The nanobody covers a surface of the BRCT domain of Mycobacterium leprae DNA ligase that takes in a helix bearing tyrosines and acidic residues, the loop leading into it, and a neighboring loop with exposed backbone and hydrophobic side chains. The structures and binding outcomes here are all predictions, with no experimental data behind them.

Target sequence: SVLPTCEGLTIVVTGSLAGFSRDDAKEAIVARGGKVAGSVSKKIAYVVVGDLPGYKYDKAVELGVPILNEDGFRLLLEQGPPVQQVVD

Starting nanobody: QVQLVETGGGSVQAGDSLTLSCAASERISSFDSLGWYRQVPGKEREPVAALFTRSGATNYADSVEGRFTISRDNAKNTMYLRMSSLKPEDTAVYYCAAERFDSLGLLYAYWGQGTQVTVSS

This is the structural model for those sequences.
Amino acid sequence: SVLPTCEGLTIVVTGSLAGFSRDDAKEAIVARGGKVAGSVSKKIAYVVVGDLPGYKYDKAVELGVPILNEDGFRLLLEQGPPVQQVVD
Amino acid sequence: QVQLVETGGGSVQAGDSLTLSCAASERISSFDSLGWYRQVPGKEREPVAALFTRSGATNYADSVEGRFTISRDNAKNTMYLRMSSLKPEDTAVYYCAAERFDSLGLLYAYWGQGTQVTVSS
Repeated sequence: SVLPTCEGLTIVVTGSLAGFSRDDAKEAIVARGGKVAGSVSKKIAYVVVGDLPGYKYDKAVELGVPILNEDGFRLLLEQGPPVQQVVD
Repeated sequence: QVQLVETGGGSVQAGDSLTLSCAASERISSFDSLGWYRQVPGKEREPVAALFTRSGATNYADSVEGRFTISRDNAKNTMYLRMSSLKPEDTAVYYCAAERFDSLGLLYAYWGQGTQVTVSS
């Protein structure tokens, strides 16, 4: 079964992931309630970076958007965000 | 606590070269990437150059490609930006940055305070 660990999250994937094809990463995110975007903005929850990430990595650093490597991406898919926002 | 200190800024003429340095309080080999960013007053800060420490791969903004080179010296805990063929449009405050992933795979970025580069025509 697949938990909705990416619900409400818009995620950018850049560079080459060792354990995911481009399509596999997108499918994994969508299956867990997330959305995939092609460009980095302050509305992006995470930028997932593989090997040889392009300018999207640099833009994410500049904007302060959270960035995950492949290990962090696997944890996100399995367990959800490492820090949850409390909404009361 | 990681600290980065930029040096090497100053005023030069168009066509000149200038090298910026960024000294780190930790071993720069401990970071996953190193970078330079710049900001012109009244404009957004922009990426200039990046170096990925494991692969050695580099990225450059289109406006500086072929003129600027990012490099490092692990023994001196210092990264560099060698700027050649400088143009008035390169006038900005230049910031160095270093980034690494924690054990949860989340990136942390550390920033210097900036150094002014002014290029006169």

Numbering is sequential along each chain rather than by an antibody scheme. Each mutant is compared with the parent, meaning the best design so far.

## Mutant 1: D32E, E99A, L104Y, A109L

In CDR3, E99 packs against target V61, L104 grazes target G72 and L75, and A109 brushes V61. D32 in CDR1 has no steady contact. Relative to the parent, this set is predicted to disfavor complex formation.

L109 reaches V61, but A99 lets go of it and Y104 gains nothing. The nanobody framework also loses some packing on target Y55 and E62. These losses may outweigh the gain, though no single mutation can be blamed.

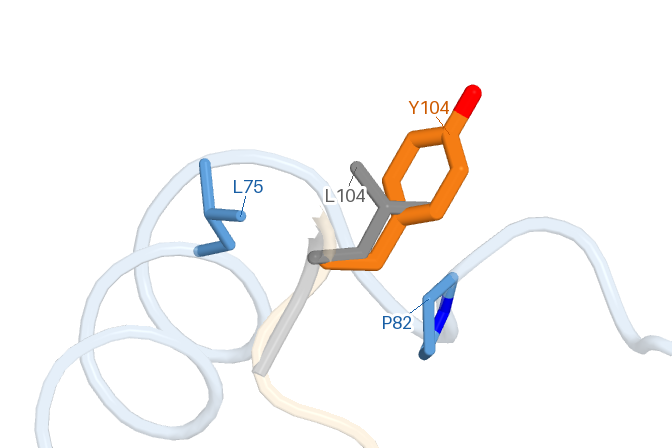
L104Y near target L75 and P82, with the old side chain gray, the new one orange and target residues blue. Here and below, any dashes link polar atoms that lie close in one sampled model; only those that persist from model to model count as bonds in the text.

## Mutant 2: S33F

S33 in CDR1 packs against target Y57 and hydrogen-bonds to it. Taken on its own, S33F appears in the model to strongly disfavor binding.

F33 still touches Y57, and nanobody E99 picks up a hydrogen bond to that tyrosine, but framework contacts with target Y55 and E62 slip. The ring may be too crowded in this parent, shifting the whole nanobody.

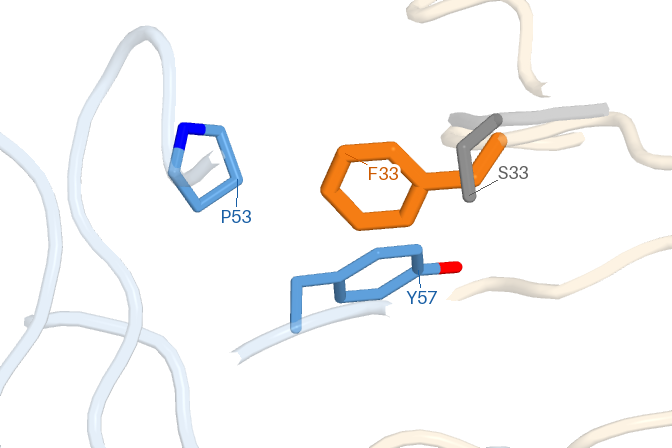
S33F with target P53 and Y57.

## Mutant 3: F101Y

F101 in CDR3 lies against target V49, I67, L68 and N69. Predicted binding after F101Y is about the same, so the parent stays.

Tyrosine keeps these contacts except for V49. The ring presumably does the work, with the hydroxyl tolerated but adding little.

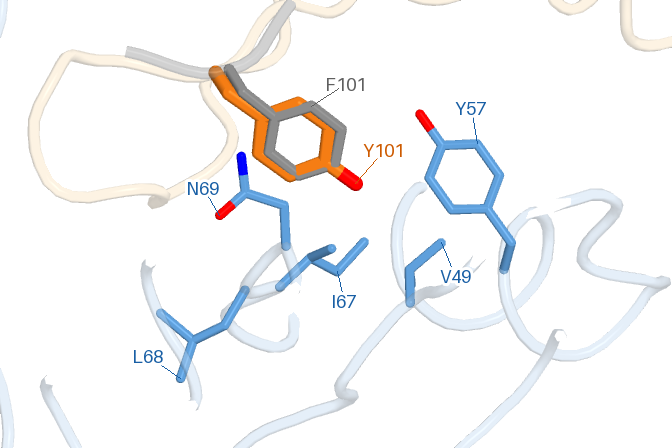
F101Y with target V49, I67, L68 and N69.

## Mutant 4: I28T, S29T, F52Y, L104M

I28 and S29 in CDR1 have no steady contacts, F52 in CDR2 packs on target P53 and Y57, and L104 only skims G72 and L75. The model says this set strengthens the interface, and it becomes the parent.

Y52 keeps the ring contacts and adds packing and a hydrogen bond with target D58. Nanobody N59 switches its hydrogen bond from the P53 backbone to D58, M104 settles against target L75, and both threonines stay clear. Supplying donors to the aspartate is a plausible benefit, but the mutations are not tested separately.

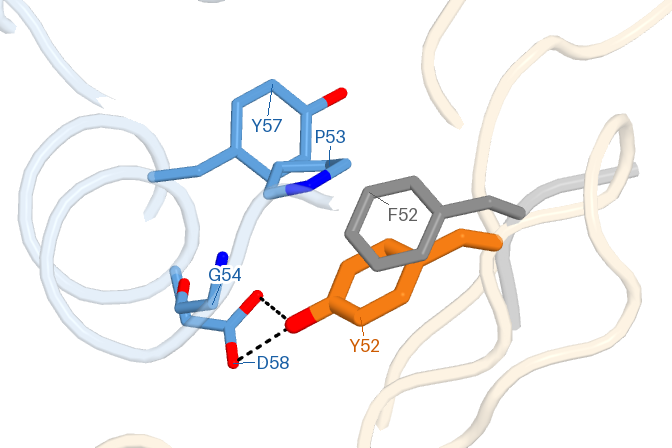
F52Y with target P53, G54, Y57 and D58.

## Mutant 5: F101I

This mutation replaces the ring resting on target I67, L68 and N69 with a branched aliphatic side chain. Compared with the parent, it is predicted to heavily disfavor the complex.

No reliable binding pose emerges, so there are no new contacts to read. Isoleucine is hydrophobic too, which suggests that size or shape matters here.

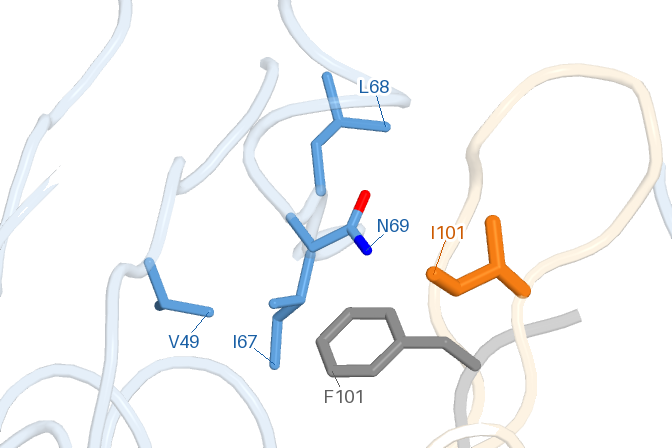
F101I with target V49, I67, L68 and N69.

## Mutant 6: S33G

This removes the serine side chain that packs on and hydrogen-bonds to target Y57. By itself, S33G appears to favor modelled binding, and it is carried forward.

G33 hardly touches Y57, but nanobody E99 now packs against that tyrosine and hydrogen-bonds to it. Positions 33 and 99 seem to share space, so shrinking one may let the other fit better.

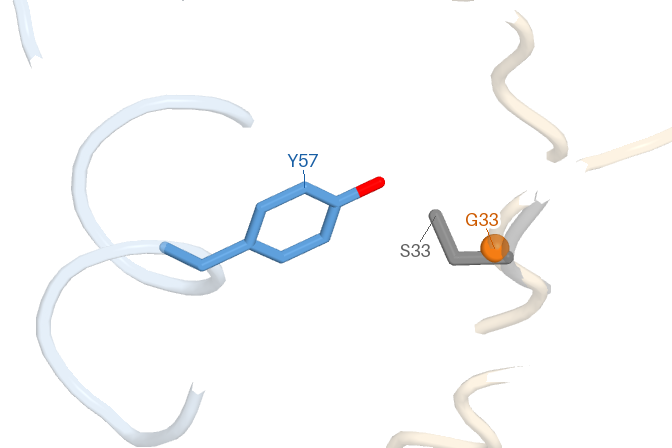
S33G beside target Y57.

## Mutant 7: F101L

Leucine takes the place of the ring on target I67, L68 and N69. Computed binding after F101L is much weaker.

The model finds no convincing placement for the nanobody. Leucine lacks isoleucine's beta branch, so that branch alone is unlikely to explain mutant 5.

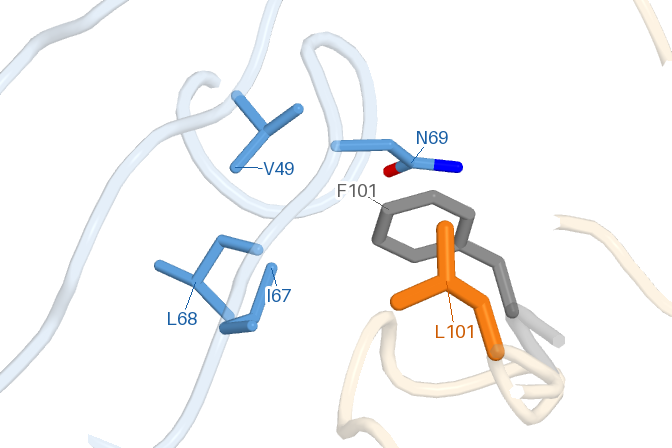
F101L with target V49, I67, L68 and N69.

## Mutant 8: S55G

Nanobody S55 in CDR2 just brushes target L52. The model says S55G leaves the interface about as strong, and the parent is kept.

Glycine makes no steady contact, so the serine's light touch is probably worth little.

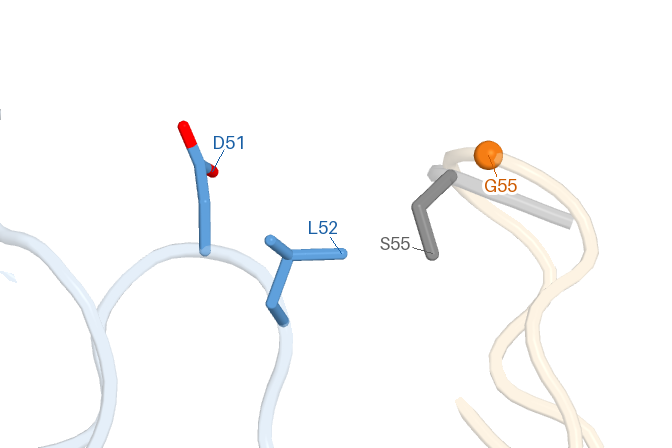
S55G near target D51 and L52.

## Mutant 9: F101I, G105D, L107D, A109V

F101 covers target I67 to N69, and G105 forms a backbone-to-backbone hydrogen bond with N69. L107 does the same with I67 while packing on Y57 and I67, and A109 grazes V61. Together, these mutations are predicted to strongly disfavor complex formation.

The pose is unresolved. An aspartate in the hydrophobic spot held by L107 looks costly, but F101I already causes this result alone, so the others cannot be judged.

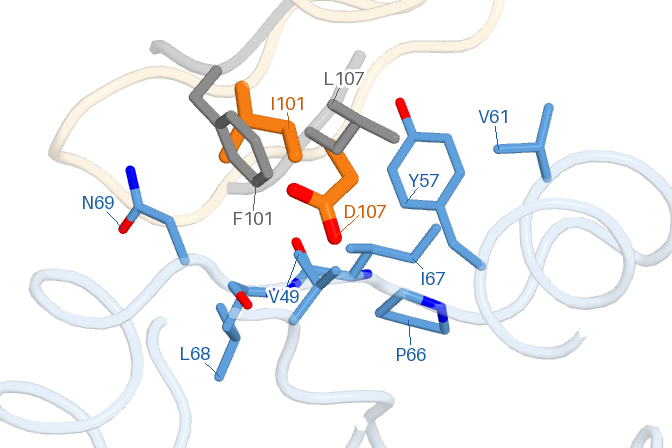
F101I and L107D laid onto the parent's pose, with target V49, Y57, V61 and P66 to N69.

## Mutant 10: E99N

E99 hydrogen-bonds to target Y57 and packs against Y57 and V61. In isolation, E99N appears to disfavor binding in the prediction.

Asparagine keeps the hydrogen bond but loses the packing, and a new bond from framework Y37 to the target D58 backbone does not compensate. With only glycine at 33, the shorter side chain probably leaves this patch underfilled.

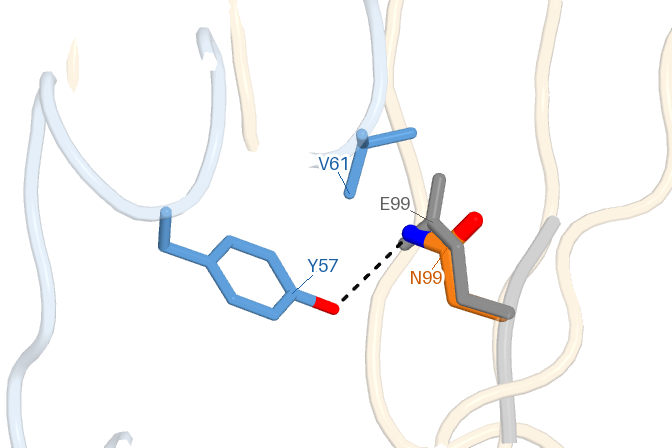
E99N with target Y57 and V61.

## Mutant 11: F101M

Here a long, flexible side chain replaces the ring against target I67, L68 and N69. Expected binding after F101M is far weaker.

Again no dependable pose is found. Since tyrosine is tolerated and isoleucine, leucine and methionine are not, the site likely needs a flat aromatic face.

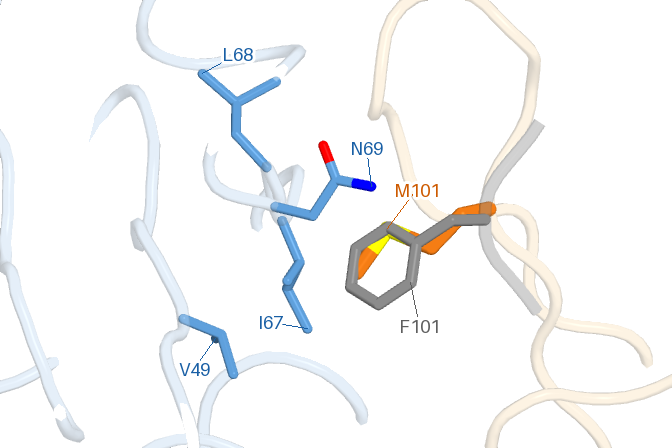
F101M with target V49, I67, L68 and N69.

## Mutant 12: Y52L, S55R, F101D, G105V

In this parent, Y52 packs on target P53, G54, Y57 and D58, hydrogen-bonding to D58 and the G54 backbone. S55 brushes target L52, F101 covers I67 to N69, and G105 pairs with the N69 backbone. The model says these mutations greatly weaken the interface.

It cannot place the nanobody with confidence. Losing the ring at 101 could be enough, and removing Y52's hydrogen bonds may add to the damage.

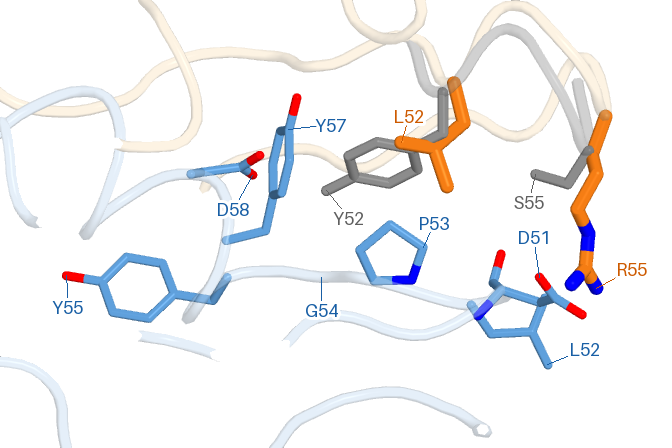
Y52L and S55R laid onto the parent's pose, with target D51 to Y55, Y57 and D58.

## Mutant 13: Y52W, E99R, F101Y, L107R

Y52, E99 and L107 all touch target Y57, while F101 and L107 both contact I67. Against the parent, this combination is predicted to sharply disfavor the complex.

No trustworthy pose results. F101Y is tolerated alone in an earlier parent, so suspicion falls on the others: tryptophan and two arginines may put too much bulk and charge around Y57.

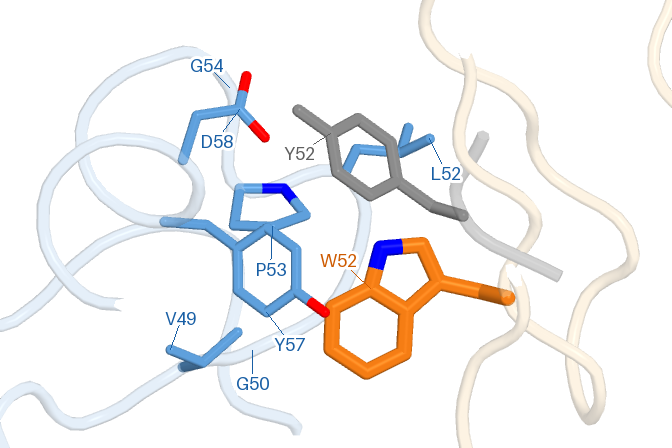
Y52W with target P53, G54, Y57 and D58.

## Mutant 14: G33S, Y52F, E99Q, M104L

G33 skims target Y57, Y52 hydrogen-bonds to G54 and D58, E99 engages Y57 and V61, and M104 rests on L75. All but E99Q restore starting residues. As a group, they appear to disfavor computed binding.

S33 regains its bond to Y57, but Q99 touches only V61, F52 loses G54 and D58, and L104 loosens from L75. This fits the earlier gains being undone, without showing which matters most.

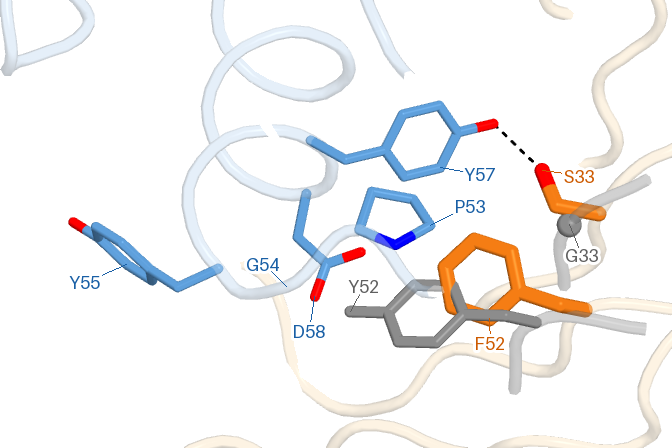
Y52F and G33S with target P53, G54, Y55, Y57 and D58.

## Mutant 15: G33F, E99A, G105N, Y108E

G33 scarcely reaches target Y57, E99 holds Y57 and V61, G105 pairs with the N69 backbone, and Y108 has no steady contact. Predicted binding after these mutations is stronger, making this the new parent.

F33 spreads across target Y57, D58 and V61, while A99 and E108 make no steady contact. N105 keeps the backbone bond, adds another hydrogen bond to N69, and packs on N69, D71 and G72. Nanobody M104 and L106 also reach target P82.

Why does phenylalanine fit now, unlike in mutant 2? Probably E99A clears room for the ring, which takes over the glutamate's packing. Other positions differ too, so this coupling is an inference, and N105 may contribute as well.

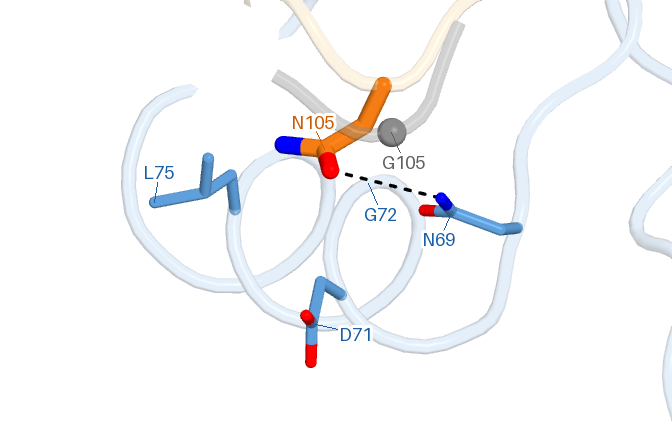
G105N with target N69, D71, G72 and L75.

## Mutant 16: F33I

F33 lies across target Y57, D58 and V61. The model says F33I weakens the interface by a wide margin.

Isoleucine touches only Y57, framework Y37 loses its hold on target D58, V61 and E62, and nanobody E44 comes close to the like-charged E62. The smaller, branched side chain apparently cannot span the space beside A99.

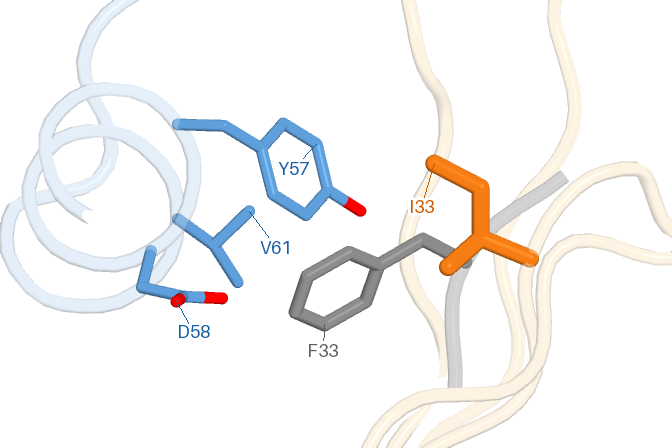
F33I with target Y57, D58 and V61.

## What this target wants

The best design is mutant 15, predicted to bind far better than the start and with a confidently modelled interface. It carries I28T, S29T, S33F, F52Y, E99A, L104M, G105N and Y108E.

Final nanobody: QVQLVETGGGSVQAGDSLTLSCAASERTTSFDFLGWYRQVPGKEREPVAALYTRSGATNYADSVEGRFTISRDNAKNTMYLRMSSLKPEDTAVYYCAAARFDSMNLLEAYWGQGTQVTVSS

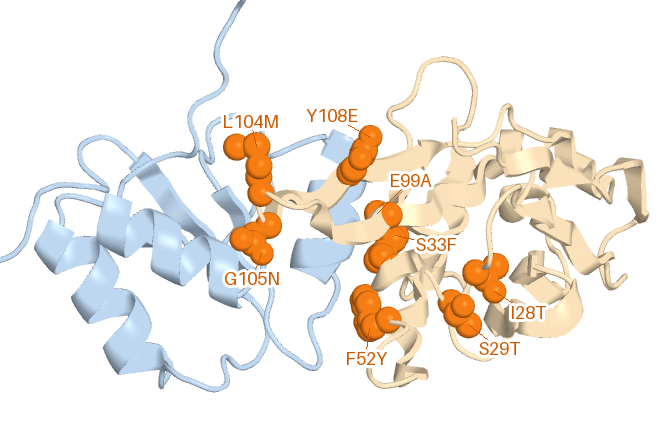
The final complex, with the target pale blue, the nanobody pale orange and side chains that differ from the start as orange spheres.

The predictions most clearly favor an aromatic ring at nanobody position 101, against target I67 to N69. They also favor covering target Y57 and V61 with one large and one small residue at 33 and 99: G33 with E99 or, in the best design, F33 with A99.

Y52 and N59 offering hydrogen bonds to target D58, M104 near P82, and N105 bonding to N69 all belong to the favored design, though their individual worth is untested. The same goes for L107, which pairs with the I67 backbone, and for framework Y37, R45, P47 and W111 along the target helix.

The predictions argue against aliphatic residues at 101, phenylalanine at 33 alongside E99, and leaving the Y57 and V61 patch underfilled. Charged residues at 107 also look risky, although they appear only in combination with other mutations.